The target was a nuclear transport factor 2 family protein: MIKENDVVKWMEEFRNAWVNKDKDRVLSLFSETKNYYERPFKSATTKEEIQSYWNDIDNLTDITLDYEIYAIENDVACIHWVNKYTYQEKRYHLDGVFMIKFDEFKNCIEFRQWWFME

The starting binder was a nanobody: QVQLVESGGGSAQPGGSLRLSCAVSGSISNIEYMGWFRQAPGKQRELVARIDSDRDRTNYADSVKGRFTISRDNGWNTVYLQSNSLKPEDSAVYYCNVRLLIAPGGVFINYWGQGTQVTVSS

This is the structural model for those sequences.
Amino acid sequence: MIKENDVVKWMEEFRNAWVNKDKDRVLSLFSETKNYYERPFKSATTKEEIQSYWNDIDNLTDITLDYEIYAIENDVACIHWVNKYTYQEKRYHLDGVFMIKFDEFKNCIEFRQWWFME
Amino acid sequence: QVQLVESGGGSAQPGGSLRLSCAVSGSISNIEYMGWFRQAPGKQRELVARIDSDRDRTNYADSVKGRFTISRDNGWNTVYLQSNSLKPEDSAVYYCNVRLLIAPGGVFINYWGQGTQVTVSS
Repeated sequence: MIKENDVVKWMEEFRNAWVNKDKDRVLSLFSETKNYYERPFKSATTKEEIQSYWNDIDNLTDITLDYEIYAIENDVACIHWVNKYTYQEKRYHLDGVFMIKFDEFKNCIEFRQWWFME
Repeated sequence: QVQLVESGGGSAQPGGSLRLSCAVSGSISNIEYMGWFRQAPGKQRELVARIDSDRDRTNYADSVKGRFTISRDNGWNTVYLQSNSLKPEDSAVYYCNVRLLIAPGGVFINYWGQGTQVTVSS
């Protein structure tokens, strides 16, 4: 059974890796992921496909990610987040939800998200 | 790094046609959409047409509906703009654009080509 502390640990590693643009650390968090949905209807199922979403992260600066855990049901966590970053001197603000399914070893096996840009 | 190279611009008579092409460096799996924008002297850059990776849904500016058609090859290596029934008002620099989705959660970045001039005689 996934506990709140397990989810917080995973999310803190994700947040720190994202904020520091540590692509290798982000990709290690998804090492067991079978389905990665950057958007609905299309999942990345290989490490190379997942990596393609992270190749251009160095174009961003001043990244912040705030989150709160809304629910944990069995091995699925529902997480509300707010993401901000600067790109080409403009500040972007996004609000969204992650749905993360974990295995018995606390690895992310399915990653889903929905979001809107302000 | 993504690079976009436009071709197919030039001069046309009113009522004529041009086919613009945009070559994309490499295969890119994280495309949100590709499209064409244009900018005439003294005006803001405006959307002409785009094609989304989500079920190839298309969107056109009202000023070109029924005259212009956007399409792509199977691999997203090339996007095309078939521009028919050209008018002097279509004269502009046409820019190819790709919008990529990057993680986490809806972070979009855009790449632009250098542009290709379309000139329709008045």

The site combined aromatic target residues from helices (Phe14, Trp18, Tyr53, Trp54) and strands (Trp81, Tyr85, Tyr87, Tyr92, Phe98, Trp115) with charged ones from loops (Glu38, Arg39, Lys42, Asp56). Numbering is sequential along each chain, not an antibody scheme. All structures and effects on binding here were computed predictions, not measurements. The starting nanobody could not be placed reliably on the target.

The first variant changed leucine 100 to alanine and alanine 103 to proline, both in the binder's CDR3 loop, and was a predicted loss. Neither it nor the start had a dependable pose, so contacts could not explain the result.

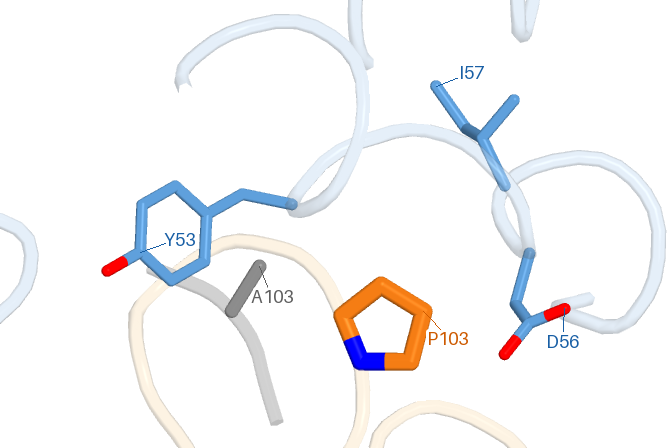
Alanine 103 to proline, old binder overlaid on the new pose, with the old side chain gray, the new orange, and target Tyr53, Asp56 and Ile57 blue. Dashes in these pictures mark polar contacts in a single prediction; only those that persist from model to model count as bonds in the text.

Mutating alanine 103 to isoleucine alone also gave a predicted loss. With this larger, branched side chain, the binder's placement remained uncertain.

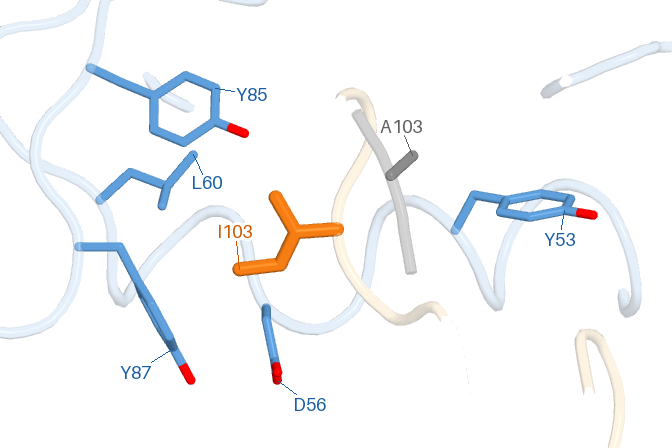
Alanine 103 to isoleucine, old binder overlaid on the new pose, near target Tyr53, Asp56 and Tyr85.

Asparagine 110 to threonine, further along CDR3, was another predicted loss. Exchanging these small polar residues produced no interface firm enough to interpret.

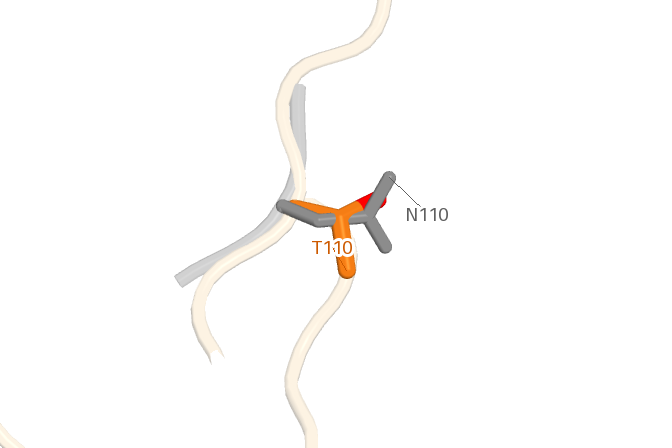
Asparagine 110 to threonine, with no target residue near enough to draw.

Changing glycine 106 to tryptophan brought a predicted loss too. A bulky ring replaced a flexible CDR3 residue without settling the pose, and the start remained the best design so far.

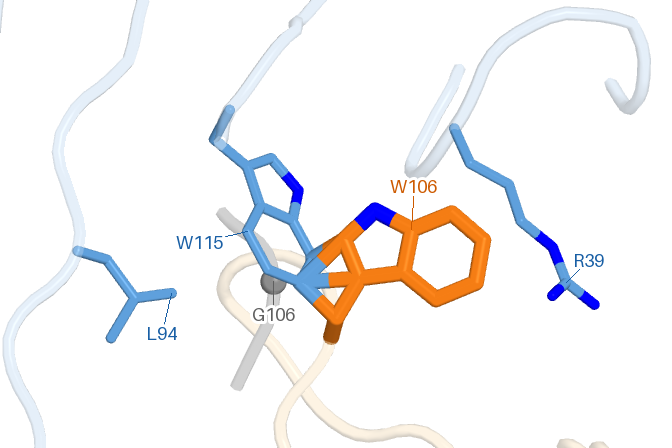
Glycine 106 to tryptophan, with target Arg39, Leu94 and Trp115.

Valine 107 to leucine, in CDR3, gave a predicted gain and was kept. A credible pose now emerged, with the leucine against target Tyr85, Tyr87 and Tyr92. Leucine reaches one carbon further than valine, which may have helped it meet this aromatic patch on the strands.

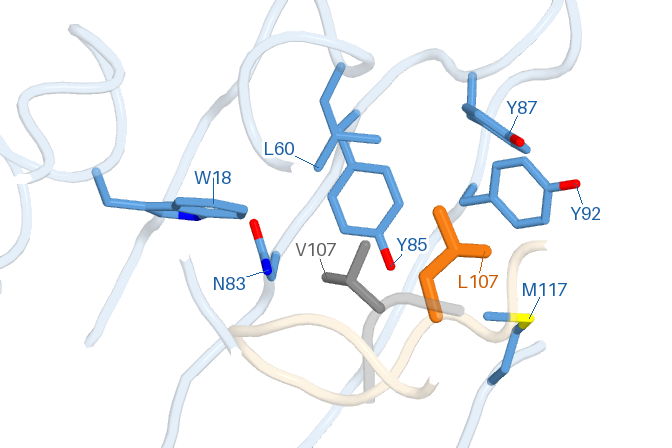
Valine 107 to leucine, with target Tyr85, Tyr87 and Tyr92.

Taking the new leucine 107 to isoleucine was a predicted loss. The side chain kept target Tyr85 but traded Tyr87 and Tyr92 for Trp18 and Leu60. Binder Pro104 found new aromatic neighbours while losing its backbone hydrogen bond to target Asn83, and binder Glu32 lost its salt bridge to target Arg39. In this background, the different branching apparently reseated the loop.

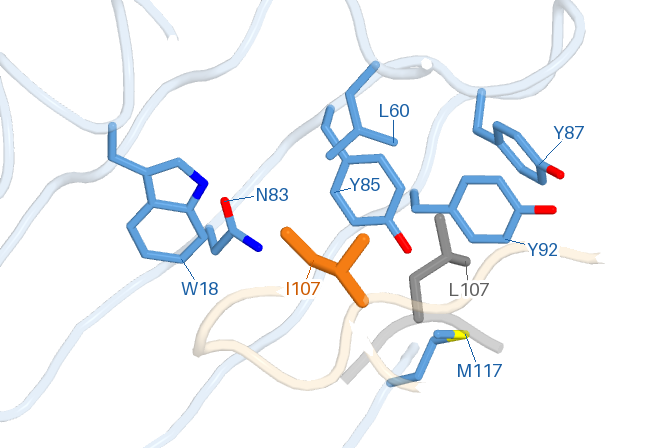
Leucine 107 to isoleucine, with target Trp18, Leu60, Tyr85, Tyr87 and Tyr92.

Leucine 101 to isoleucine, also in CDR3, produced a predicted loss. The leucine had rested against target Glu38, Arg39, Tyr53 and Trp115, whereas the variant had no reliable pose. Since the two residues are isomers, shape probably mattered here beyond simple hydrophobicity.

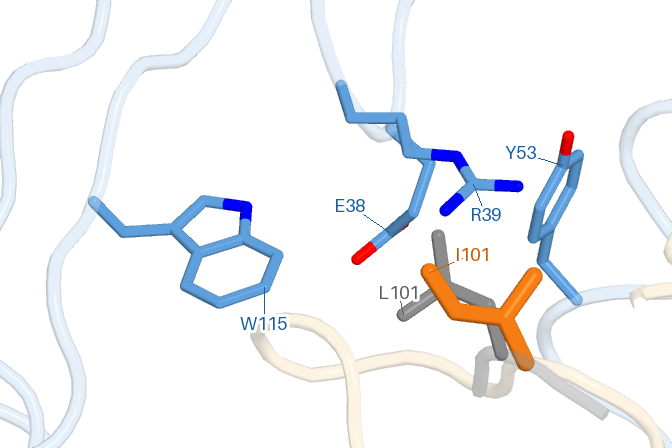
Leucine 101 to isoleucine, with target Glu38, Arg39, Tyr53 and Trp115.

Serine 29 to leucine in CDR1, together with proline 104 to arginine in CDR3, caused a large predicted loss. The serine had hydrogen-bonded to target Ser52 and the backbone of Glu49, while the proline had lain against target Trp18 and Trp54. The pose became uncertain. Removing the hydroxyl or putting a charge among aromatic rings could each have been responsible.

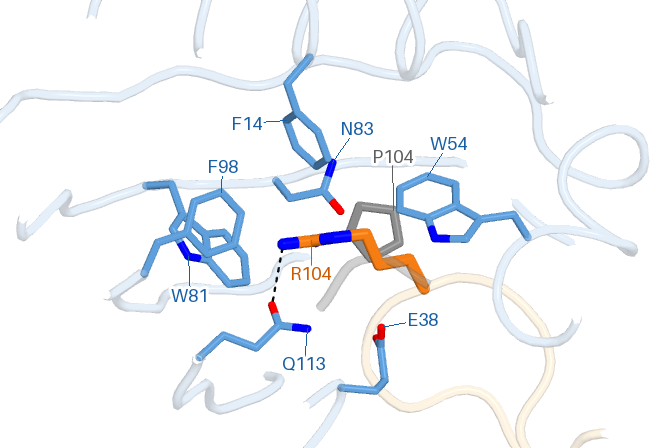
Proline 104 to arginine, with target Phe14, Trp54, Trp81 and Phe98.

Asparagine 30 to isoleucine in CDR1, paired with alanine 103 to serine, was likewise a large predicted loss. The asparagine had hydrogen-bonded to the backbone of target Ser52. The alanine had nestled against target Tyr53 and Trp54, bonding backbone to backbone with the tyrosine. No trustworthy pose survived, perhaps because a polar contact turned greasy, a greasy one turned polar, or both.

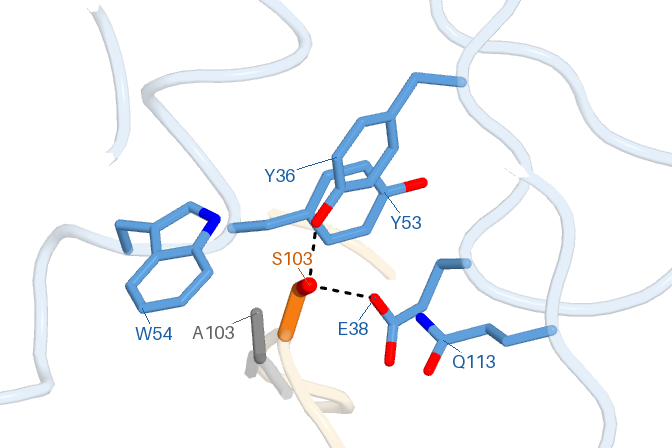
Alanine 103 to serine, with target Glu38, Tyr53 and Trp54.

Aspartate 54 to isoleucine in CDR2, with proline 104 to methionine, yielded a predicted gain, and both were carried forward. The methionine kept the proline's contacts with target Trp18, Trp54 and Asn83, reached Phe14, Trp81 and Phe98, and added a backbone hydrogen bond to target Glu38. The isoleucine only grazed target Arg39 and Pro40, where the aspartate had made no lasting contact. Some interactions went, including binder Glu32's salt bridge. Better filling of the aromatic pocket seemed the likeliest explanation, although neither mutation was tested alone.

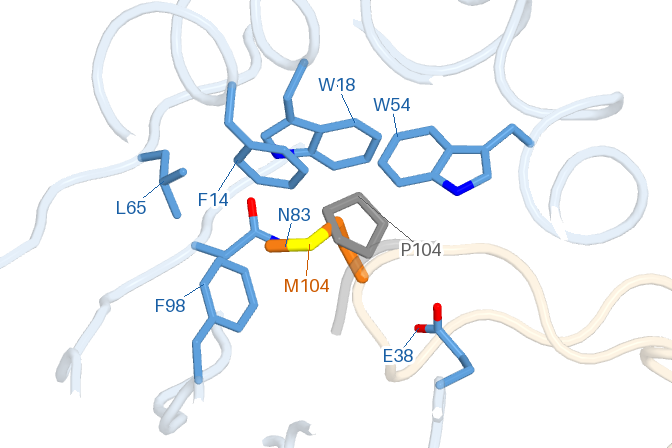
Proline 104 to methionine, with target Phe14, Trp18, Trp54 and Phe98.

Isoleucine 31 to phenylalanine, in CDR1, was a predicted gain and became the best design so far. The isoleucine had merely brushed target Arg39 and Lys42, whereas the phenylalanine's backbone hydrogen-bonded to Lys42. Binder Ser27 gained a hydrogen bond to target Asn55, though binder Ser29 lost those to target Glu49 and Ser52. The ring itself had no clear partner, so it may have acted by repositioning CDR1.

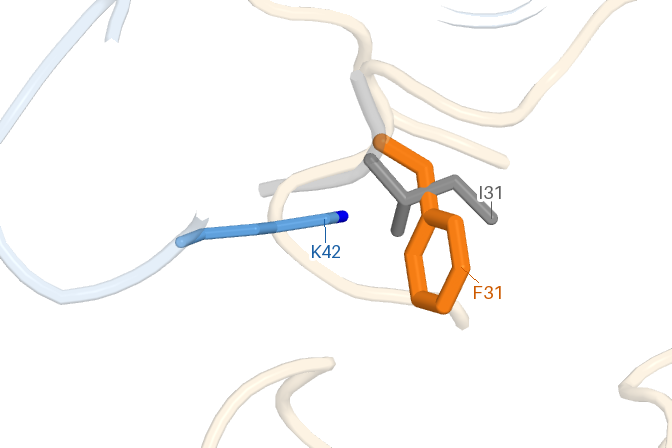
Isoleucine 31 to phenylalanine, with target Lys42.

Combining phenylalanine 31 to aspartate with leucine 101 to histidine led to a predicted loss. The aspartate kept the backbone bond to target Lys42 and added a salt bridge. The histidine hydrogen-bonded to target Arg39 but gave up the leucine's packing with Glu38 and Trp115, and binder Ser27 let go of target Asn55. Polar groups pay to shed water, so the new bonds may not have made up for what was lost.

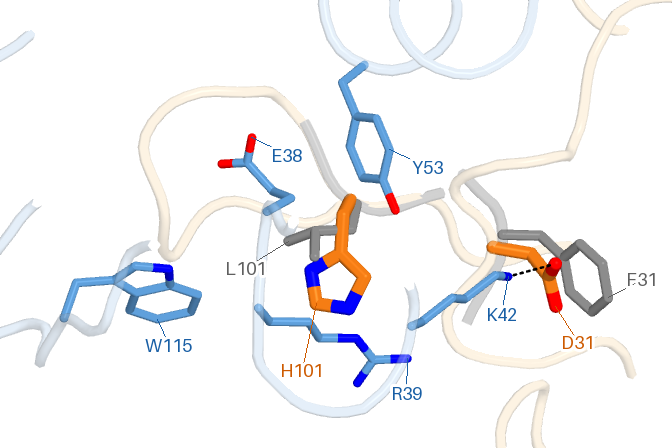
Leucine 101 to histidine and phenylalanine 31 to aspartate, with target Arg39, Lys42, Tyr53 and Trp115.

Methionine 104 to leucine, with neighbouring glycine 105 to lysine, gave a large predicted loss. The leucine held the backbone bonds but no longer packed against target Trp18 or Asn83. The lysine kept the glycine's bond to target Tyr85 and leaned on that ring and Leu60. Poorer pocket filling, a charge beside hydrophobic residues or reduced backbone freedom could all have contributed.

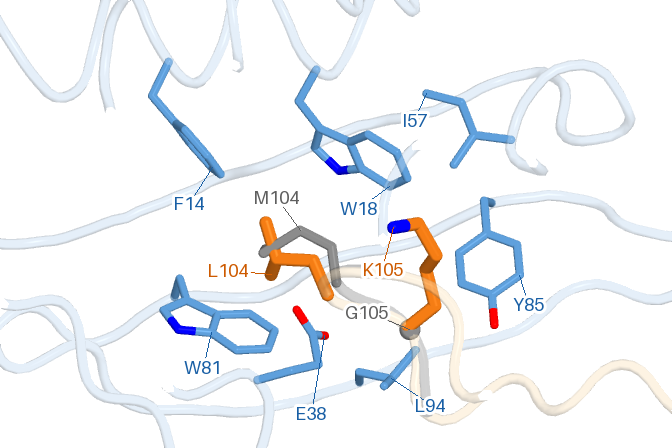
Methionine 104 to leucine and glycine 105 to lysine, with target Phe14, Trp18, Trp81 and Tyr85.

Leucine 107 to isoleucine, tried again in the newer background, left predicted binding essentially unchanged and was not kept. This time the isoleucine held target Tyr85, Tyr87 and Tyr92 just as leucine did. Its earlier cost therefore seemed to depend on the surrounding binder sequence.

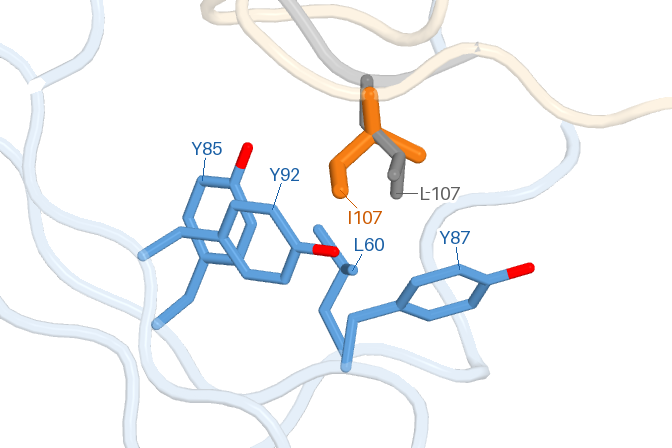
Leucine 107 to isoleucine, with target Leu60, Tyr85, Tyr87 and Tyr92.

When asparagine 30 to tyrosine accompanied leucine 107 to isoleucine, the result was a large predicted loss. The binder could no longer be placed with confidence. Because the isoleucine alone had been neutral, the tyrosine was the likely cause: its ring probably could not reproduce the asparagine's fit against target Ser52 and Tyr53, or its bond to the Ser52 backbone.

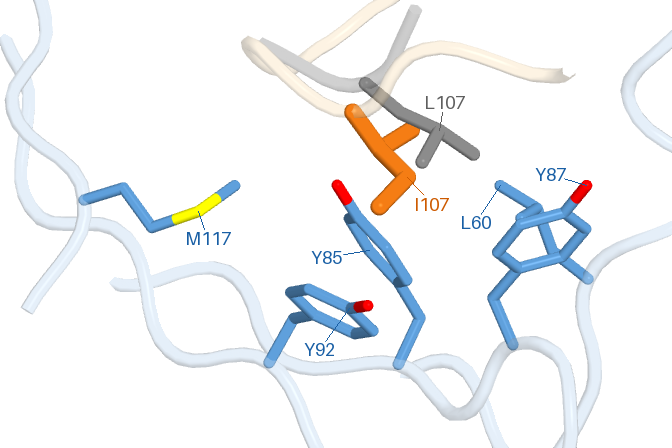
Leucine 107 to isoleucine, with target Tyr85, Tyr87, Tyr92 and Met117.

Isoleucine 102 to glutamate, in CDR3, came out as a large predicted loss. The isoleucine had lain against target Asp56. The glutamate formed a salt bridge with target Arg39 but also sat close to the like charge of Glu38. The pose shifted, and CDR1 lost contacts with target Lys42, Glu49 and Asn55 while making others. Repulsion and displacement plausibly outweighed the new pairings.

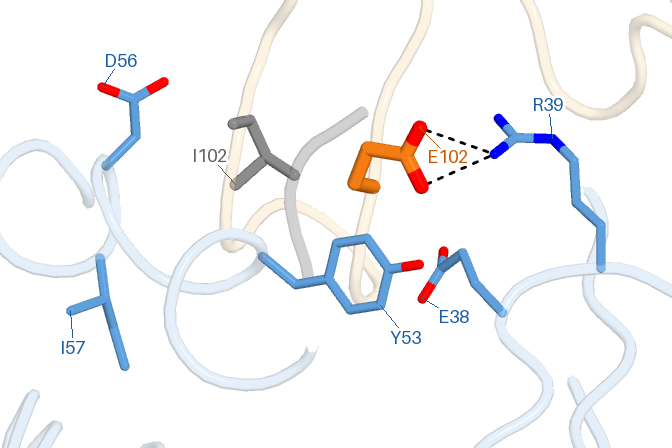
Isoleucine 102 to glutamate, with target Glu38, Arg39, Tyr53 and Asp56.

Phenylalanine 108 to tyrosine plus asparagine 110 to aspartate, both in CDR3, brought a predicted gain, and the pair was kept. Neither original residue had a persistent target contact. The tyrosine just skimmed target Trp115 and the aspartate had no steady partner, so the contacts did not explain the improvement.

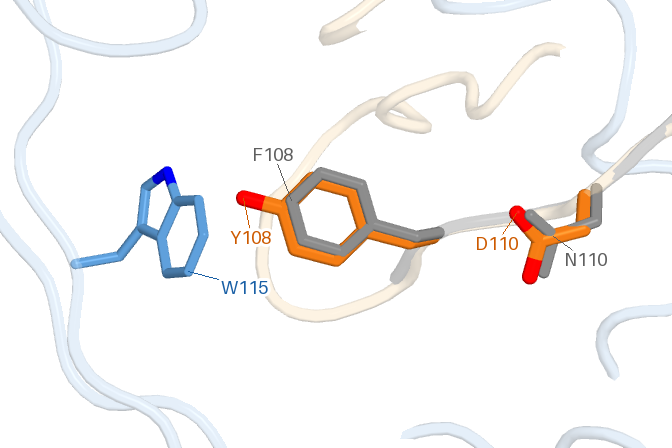
Phenylalanine 108 to tyrosine and asparagine 110 to aspartate, with target Trp115.

Methionine 104 to tryptophan resulted in a large predicted loss. The tryptophan retained the backbone bonds and target Phe14, Trp18, Trp81 and Phe98, exchanged packing against Asn83 for Leu65, and hydrogen-bonded to target Gln113. These contacts hardly accounted for the drop, though a rigid, bulky ring may have fitted less comfortably than flexible methionine.

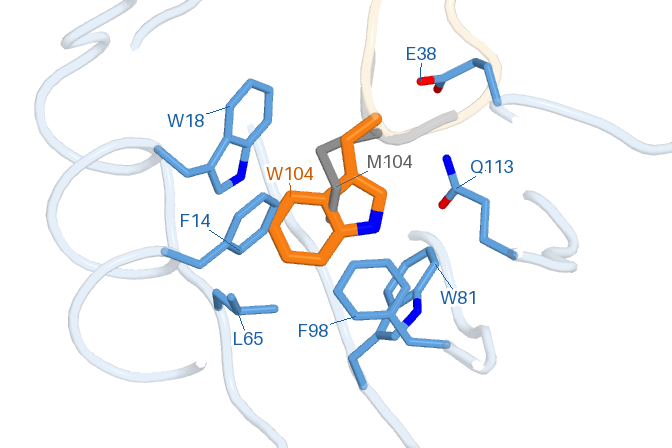
Methionine 104 to tryptophan, with target Phe14, Trp18, Leu65, Trp81 and Gln113.

The best design overall carried Phe31, Ile54, Met104, Leu107, Tyr108 and Asp110. It was a large predicted gain over the start, with a confidently modelled interface.

Its sequence was: QVQLVESGGGSAQPGGSLRLSCAVSGSISNFEYMGWFRQAPGKQRELVARIDSIRDRTNYADSVKGRFTISRDNGWNTVYLQSNSLKPEDSAVYYCNVRLLIAMGGLYIDYWGQGTQVTVSS

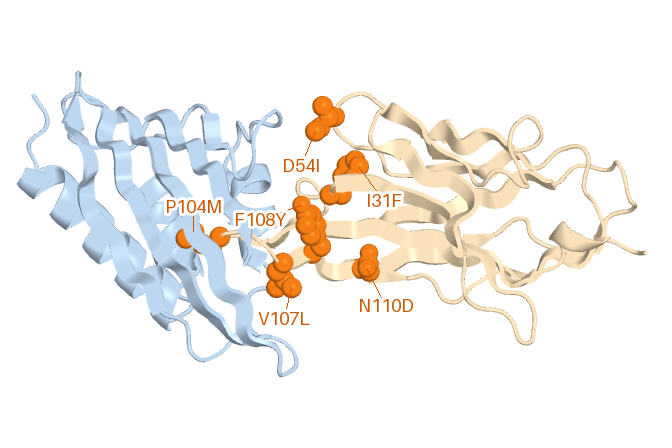
The final complex, with the target pale blue, the binder pale orange, and side chains that differ from the start as orange spheres.

Against this target, the predictions favored a largely hydrophobic CDR3 of particular shapes. Binder Met104 supplied a long, flexible side chain for the target's pocket of Phe14, Trp18, Trp81 and Phe98. Binder Leu107 covered the target's tyrosine patch, and binder Leu101 fitted against target Tyr53 and Trp115. The binder's small Ala103 and Gly105 contributed backbone hydrogen bonds. Outside CDR3, the favored contacts were mostly polar: binder Asn30 to target Ser52, binder Ser27 to target Asn55, the backbone of binder Phe31 to target Lys42, and binder Glu32, paired again in the final model with target Arg39.

The predictions argued against tryptophan at binder position 104, glutamate at 102, isoleucine at 101 and a bulky replacement for Asn30. Positive charge at 104 or 105 and polar side chains at 101 or 103 also looked unfavorable, though these were seen only alongside other mutations. Overall, the models favored preserving the hydrophobic fit and backbone bonds over adding a salt bridge at their expense.